Q: The target is a PqqD family chaperone of lasso peptide biosynthesis from Amycolatopsis: MSFVFRKHVSLAETEFGAVLLDQRSGRYWEMNPTAALIVRALEAGETPERTAEIVAGKFAVDRDRSLADVSNIIGKIAAAGLLS

The starting design is a nanobody: DVQLVESGGGLVQPGGSLRLSCAYSGSVDGIYIVDWYRQAPGKERELVAGIERSATTGADSTNYADSVKGRFTISRDSAKNTVYLQMNSLKPEDTAVYYCNAGQRQIGMSVHYWGQGTQVTVSS

How does it sit on the target?

A: The structures and all changes in binding are computed, not measured. Numbering is sequential along each chain and follows no antibody scheme.

The binder's CDR3 loop lies along a target strand, with backbone hydrogen bonds from its Gly108, Ser110 and His112 to the target's Asn32, Glu30 and Tyr28, respectively. Binder Met109 rests against target Trp29, Met31 and Ile73. The binder's Ile107, Val111 and Tyr113 meet target Asn72, Trp29 and Arg27 in that order, and its framework Asp1 forms a salt bridge with that arginine.

Q: Is Asn101→Ile in the binder likely to harm binding?

A: Yes, likely harmful. Asn101 only grazes target Tyr28, yet with isoleucine the binder cannot be placed reliably. So faint a contact does not explain the loss.

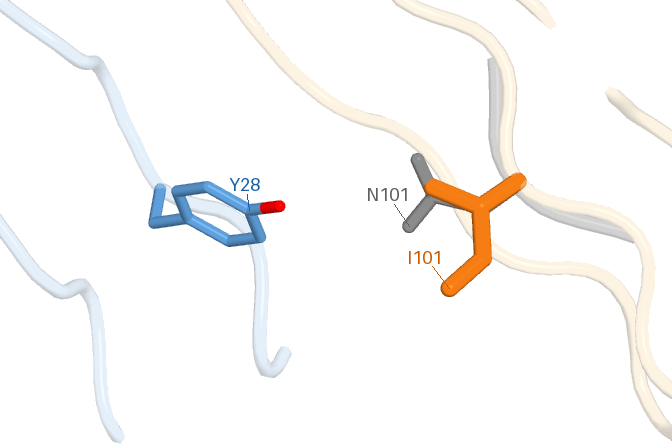
Asn101→Ile beside target Tyr28, with the old side chain gray, the new one orange and the target blue. Throughout, dashed lines are the polar contacts of just the one model drawn; some don't hold up in repeat predictions, and the text doesn't count them.

Q: Any binding penalty from Asn101→Phe?

A: Yes, a predicted penalty. A ring might in principle stack on target Tyr28, but again no dependable binding arrangement emerges. With both hydrophobic replacements faring worse, the small polar asparagine may help shape the loop, and it stays.

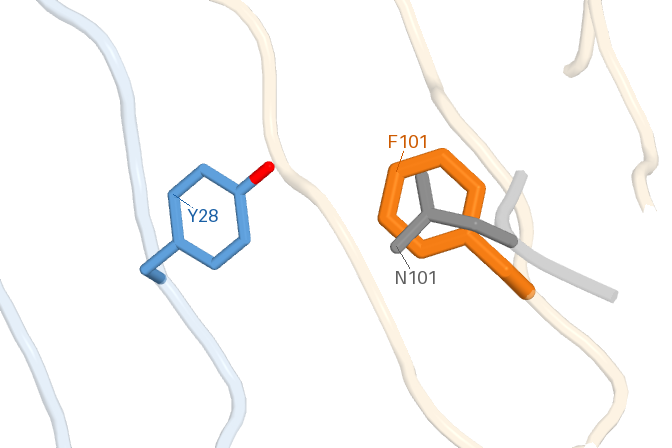
Asn101→Phe beside target Tyr28.

Q: Does His112→Phe impair binding?

A: No, it improves predicted binding and becomes the best design so far. Phenylalanine gives up histidine's hydrogen bond to target Glu30, but keeps the backbone bond to Tyr28 and lies against both residues. Ring packing may make up for the missing bond.

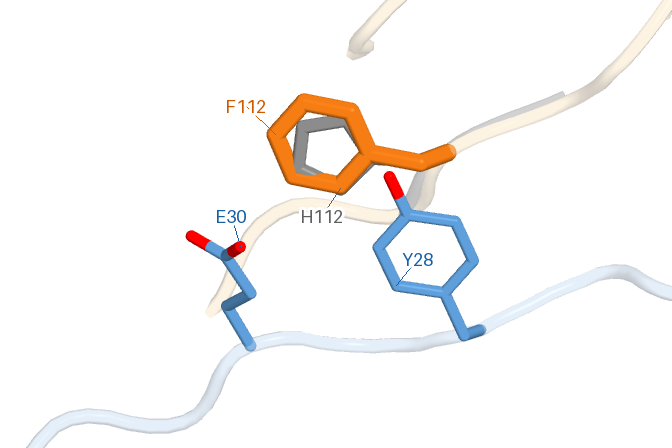
His112→Phe with target Tyr28 and Glu30.

Q: Would Met109→Ala bind any differently from the best design so far?

A: Yes, far more weakly in the prediction. Methionine lies against target Trp29 and Met31, whereas the alanine design finds no convincing position. A methyl group is probably too short to reach that hydrophobic surface.

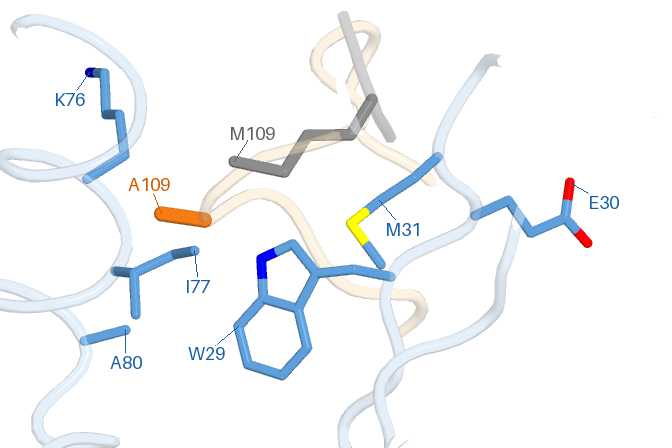
Met109→Ala laid onto the earlier design's pose, near target Trp29, Met31 and Lys76.

Q: Gly108→Leu + Phe112→His: keep or toss?

A: Keep; predicted binding improves greatly. Leu108 retains the backbone bond to target Asn32 and adds a side chain that nestles among Asn32, Thr34, Ala35, Asp69 and Ile73. Binder His112 regains its hydrogen bond to target Glu30. This design, now the best so far, differs from the start only by the leucine, which suggests the gain comes from filling space that glycine leaves empty.

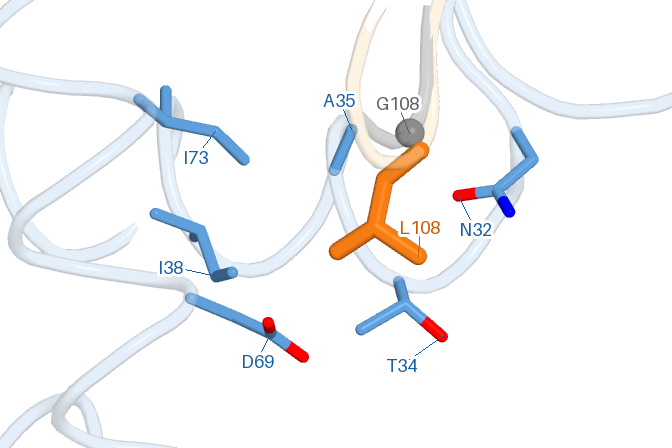
Gly108→Leu among target Asn32, Thr34, Ala35, Ile38, Asp69 and Ile73.

Q: Is Tyr113→Met likely to be harmful?

A: No, likely beneficial, and it is carried forward. Tyrosine leans on target Arg27, while methionine hardly reaches it. The binder also loses Asp1's salt bridge, along with Asn101's hydrogen bond and Trp114's packing with target Tyr28. These losses leave the improvement unexplained.

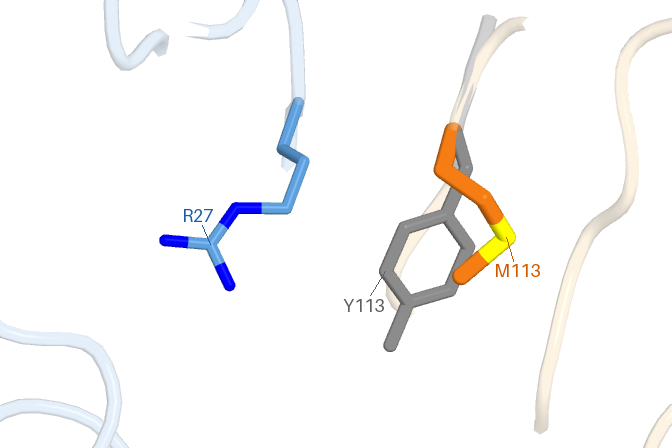
Tyr113→Met beside target Arg27.

Q: Any penalty from His112→Phe in this new setting?

A: None predicted, and no bonus either, so histidine stays. The ring again keeps its packing and backbone bond while losing the hydrogen bond to target Glu30. The binder's Asp1 salt bridge returns, and its Gln106 takes over from Met109 against target Lys76. Phenylalanine's earlier advantage seems to depend on the surrounding sequence.

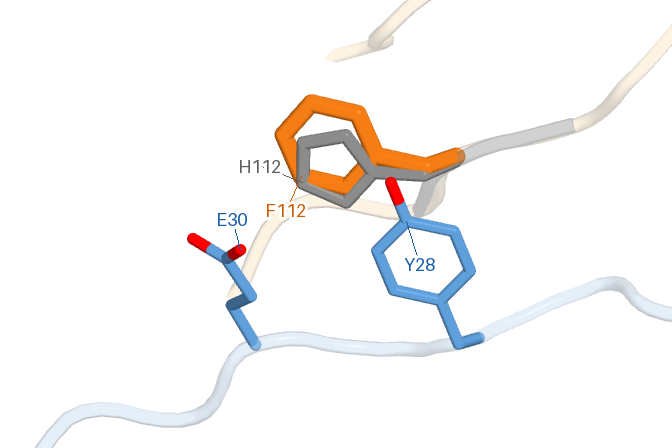
His112→Phe with target Tyr28 and Glu30.

Q: Does Ser110→Leu impair binding?

A: Yes, modelled binding is impaired. Both residues make the backbone bond to target Glu30, but leucine adds no packing, and binder Met109 loses touch with target Lys76, although Asp1's salt bridge returns. A bulky hydrophobic group probably fits poorly beside the charged glutamate.

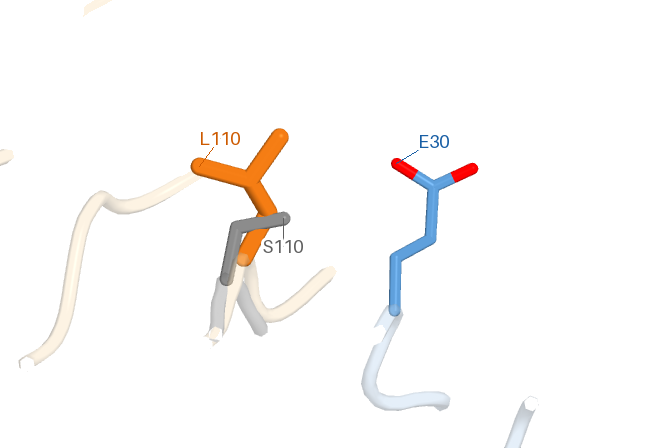
Ser110→Leu beside target Glu30.

Q: Would Ile107→Leu change how the binder holds the target?

A: Yes, it is expected to hold more weakly. Either side chain touches target Asn72, but neighbouring binder Leu108 now loses contact with target Ala35. Moving the branch point may nudge the loop out of its snug fit.

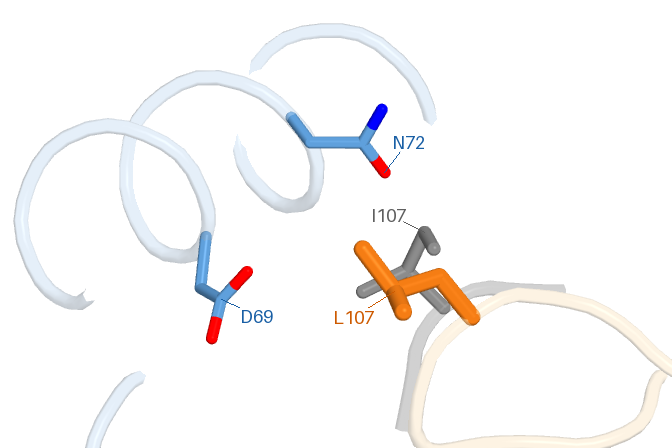
Ile107→Leu with target Asp69 and Asn72.

Q: Met109→Arg + His112→Val: keep or toss?

A: Toss; computed binding worsens sharply, and the binder has no reliable placement. Methionine's fit against target Trp29, Met31 and Lys76 is traded for a positive charge near that lysine. Valine lacks the ring that covers target Tyr28 and the group that hydrogen-bonds to Glu30. Either could hurt, and their effects cannot be separated here.

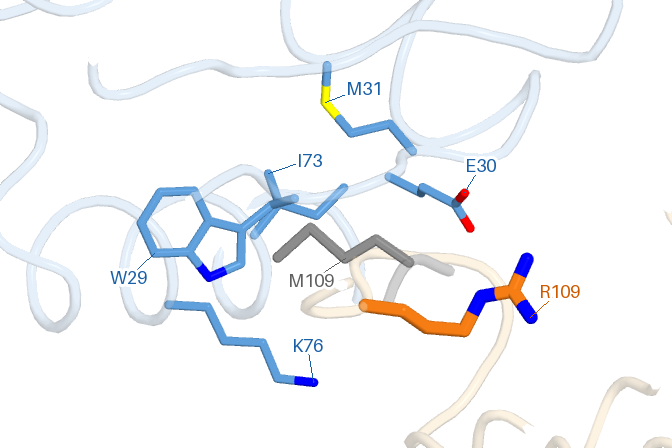
Met109→Arg near target Trp29, Met31, Ile73 and Lys76.

Q: Is Ser110→Asp likely to harm binding?

A: Yes, likely very harmful. The backbone bond survives, but aspartate puts a negative charge close to target Glu30. Repulsion plausibly disturbs the loop, since binder Ile107, Leu108 and Met109 lose their respective contacts with target Asn72, Ala35 and Lys76.

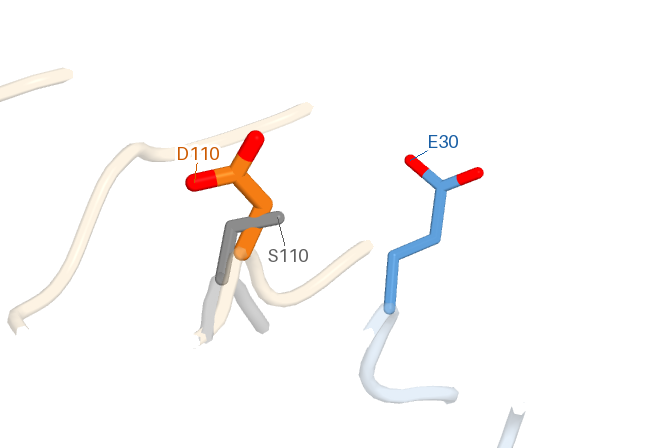
Ser110→Asp beside target Glu30.

Q: Any binding penalty from Leu108→Val?

A: Yes, a large predicted penalty. Leucine reaches from target Asn32 across to Asp69 and Ile73, while the valine design yields no trustworthy complex. Valine is shorter and branches next to the backbone, so it may both underfill the pocket and hinder the backbone pairing.

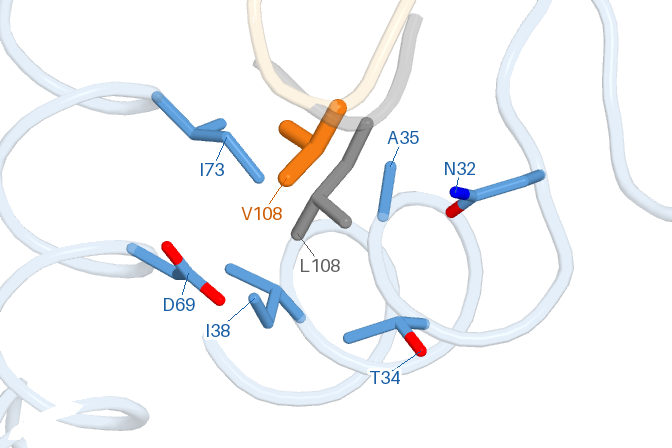
Leu108→Val among target Asn32, Thr34, Ala35, Asp69 and Ile73.

Q: Does Met109→Tyr impair binding?

A: Yes, severely, according to the prediction. Tyrosine still meets target Trp29, Met31 and Lys76, but binder Ile107 comes away from target Asn72, and binder Leu108 from target Ala35. The rigid ring may displace its neighbours where flexible methionine adapts.

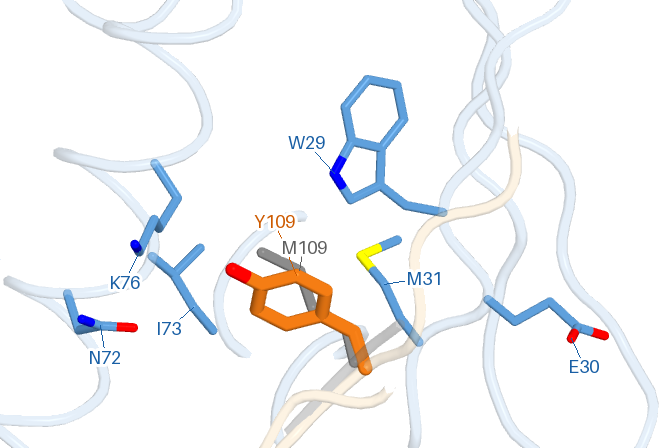
Met109→Tyr near target Trp29, Met31, Asn72 and Lys76.

Q: Would Gln106→Gly bind any differently from the best design so far?

A: Yes, it is predicted to bind more weakly. Glutamine only brushes target Trp29 and Lys76, and glycine makes no lasting contact. Asp1's salt bridge returns, but binder Ile107 loses its packing against target Asn72, as does binder Leu108 against target Asn32 and Ala35. Glycine may leave the loop too loose.

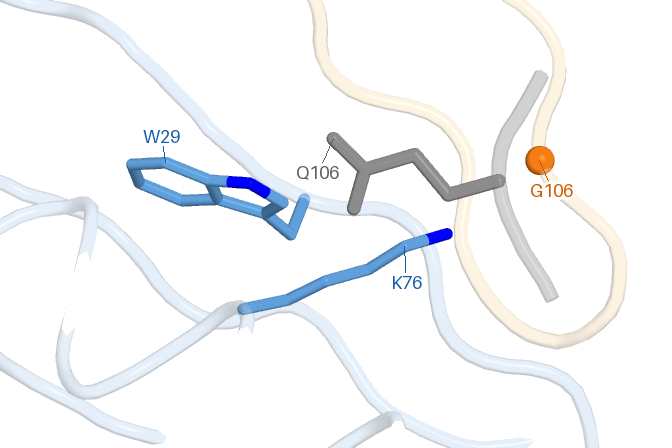
Gln106→Gly with target Trp29 and Lys76.

Q: Leu108→Gly: keep or toss?

A: Toss; modelled binding falls steeply. The backbone bond to target Asn32 remains and Asp1's salt bridge returns, but all of leucine's packing disappears, as does binder Ile107's contact with target Asn72. This lone reversal supports the importance of the leucine side chain.

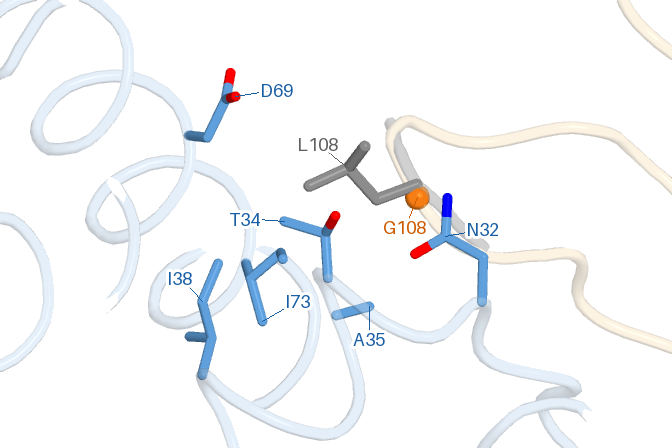
Leu108→Gly among target Asn32, Thr34, Ala35, Asp69 and Ile73.

Q: Is Ser110→Asp + His112→Ile likely to be harmful?

A: Yes, likely very harmful. The original residues pair with target Glu30 and Tyr28, whereas this design has no clear binding position. Aspartate is already unfavorable alone, probably through repulsion, so any added cost of losing histidine's ring and hydrogen bond is unknown.

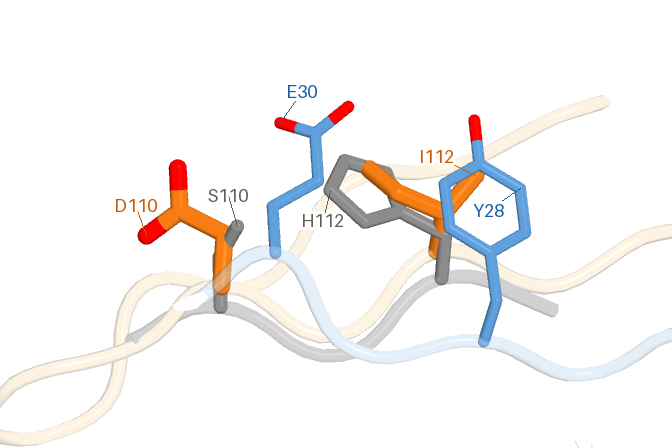
Ser110→Asp + His112→Ile with target Tyr28 and Glu30.

Q: Which design is best overall?

A: The one carrying Gly108→Leu + Tyr113→Met, which has a confidently modelled interface and is predicted to bind far better than the start: DVQLVESGGGLVQPGGSLRLSCAYSGSVDGIYIVDWYRQAPGKERELVAGIERSATTGADSTNYADSVKGRFTISRDSAKNTVYLQMNSLKPEDTAVYYCNAGQRQILMSVHMWGQGTQVTVSS

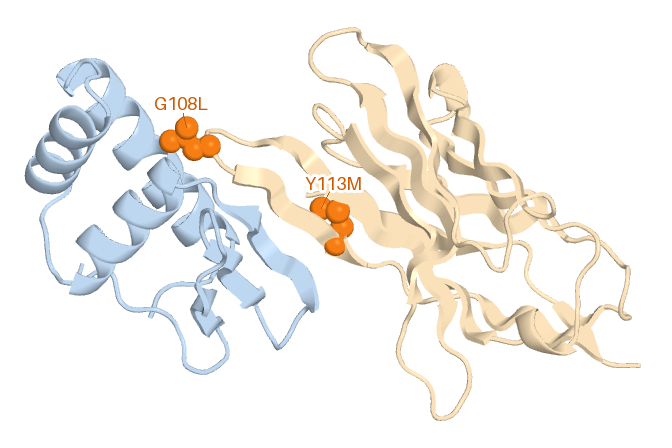
The whole final complex, with the target pale blue, the binder pale orange and the side chains that differ from the start as orange spheres.

Q: What does this target want from a binder?

A: The predictions favor a CDR3 whose backbone at 108, 110 and 112 pairs with target Asn32, Glu30 and Tyr28. They favor leucine at binder position 108 to fill the pocket by target Ala35 and Ile73, and long, flexible methionine at 109 against target Trp29 and Met31. Small, neutral serine suits 110, and a ring, histidine or phenylalanine, suits 112. Binder Ile107 and Val111 add packing, while Asn101, Gln106 and Met113 are preferred despite little direct contact.

They disfavor negative charge or hydrophobic bulk at 110, glycine or valine at 108, a tiny or aromatic side chain at 109, leucine at 107, glycine at 106 and large hydrophobic residues at 101.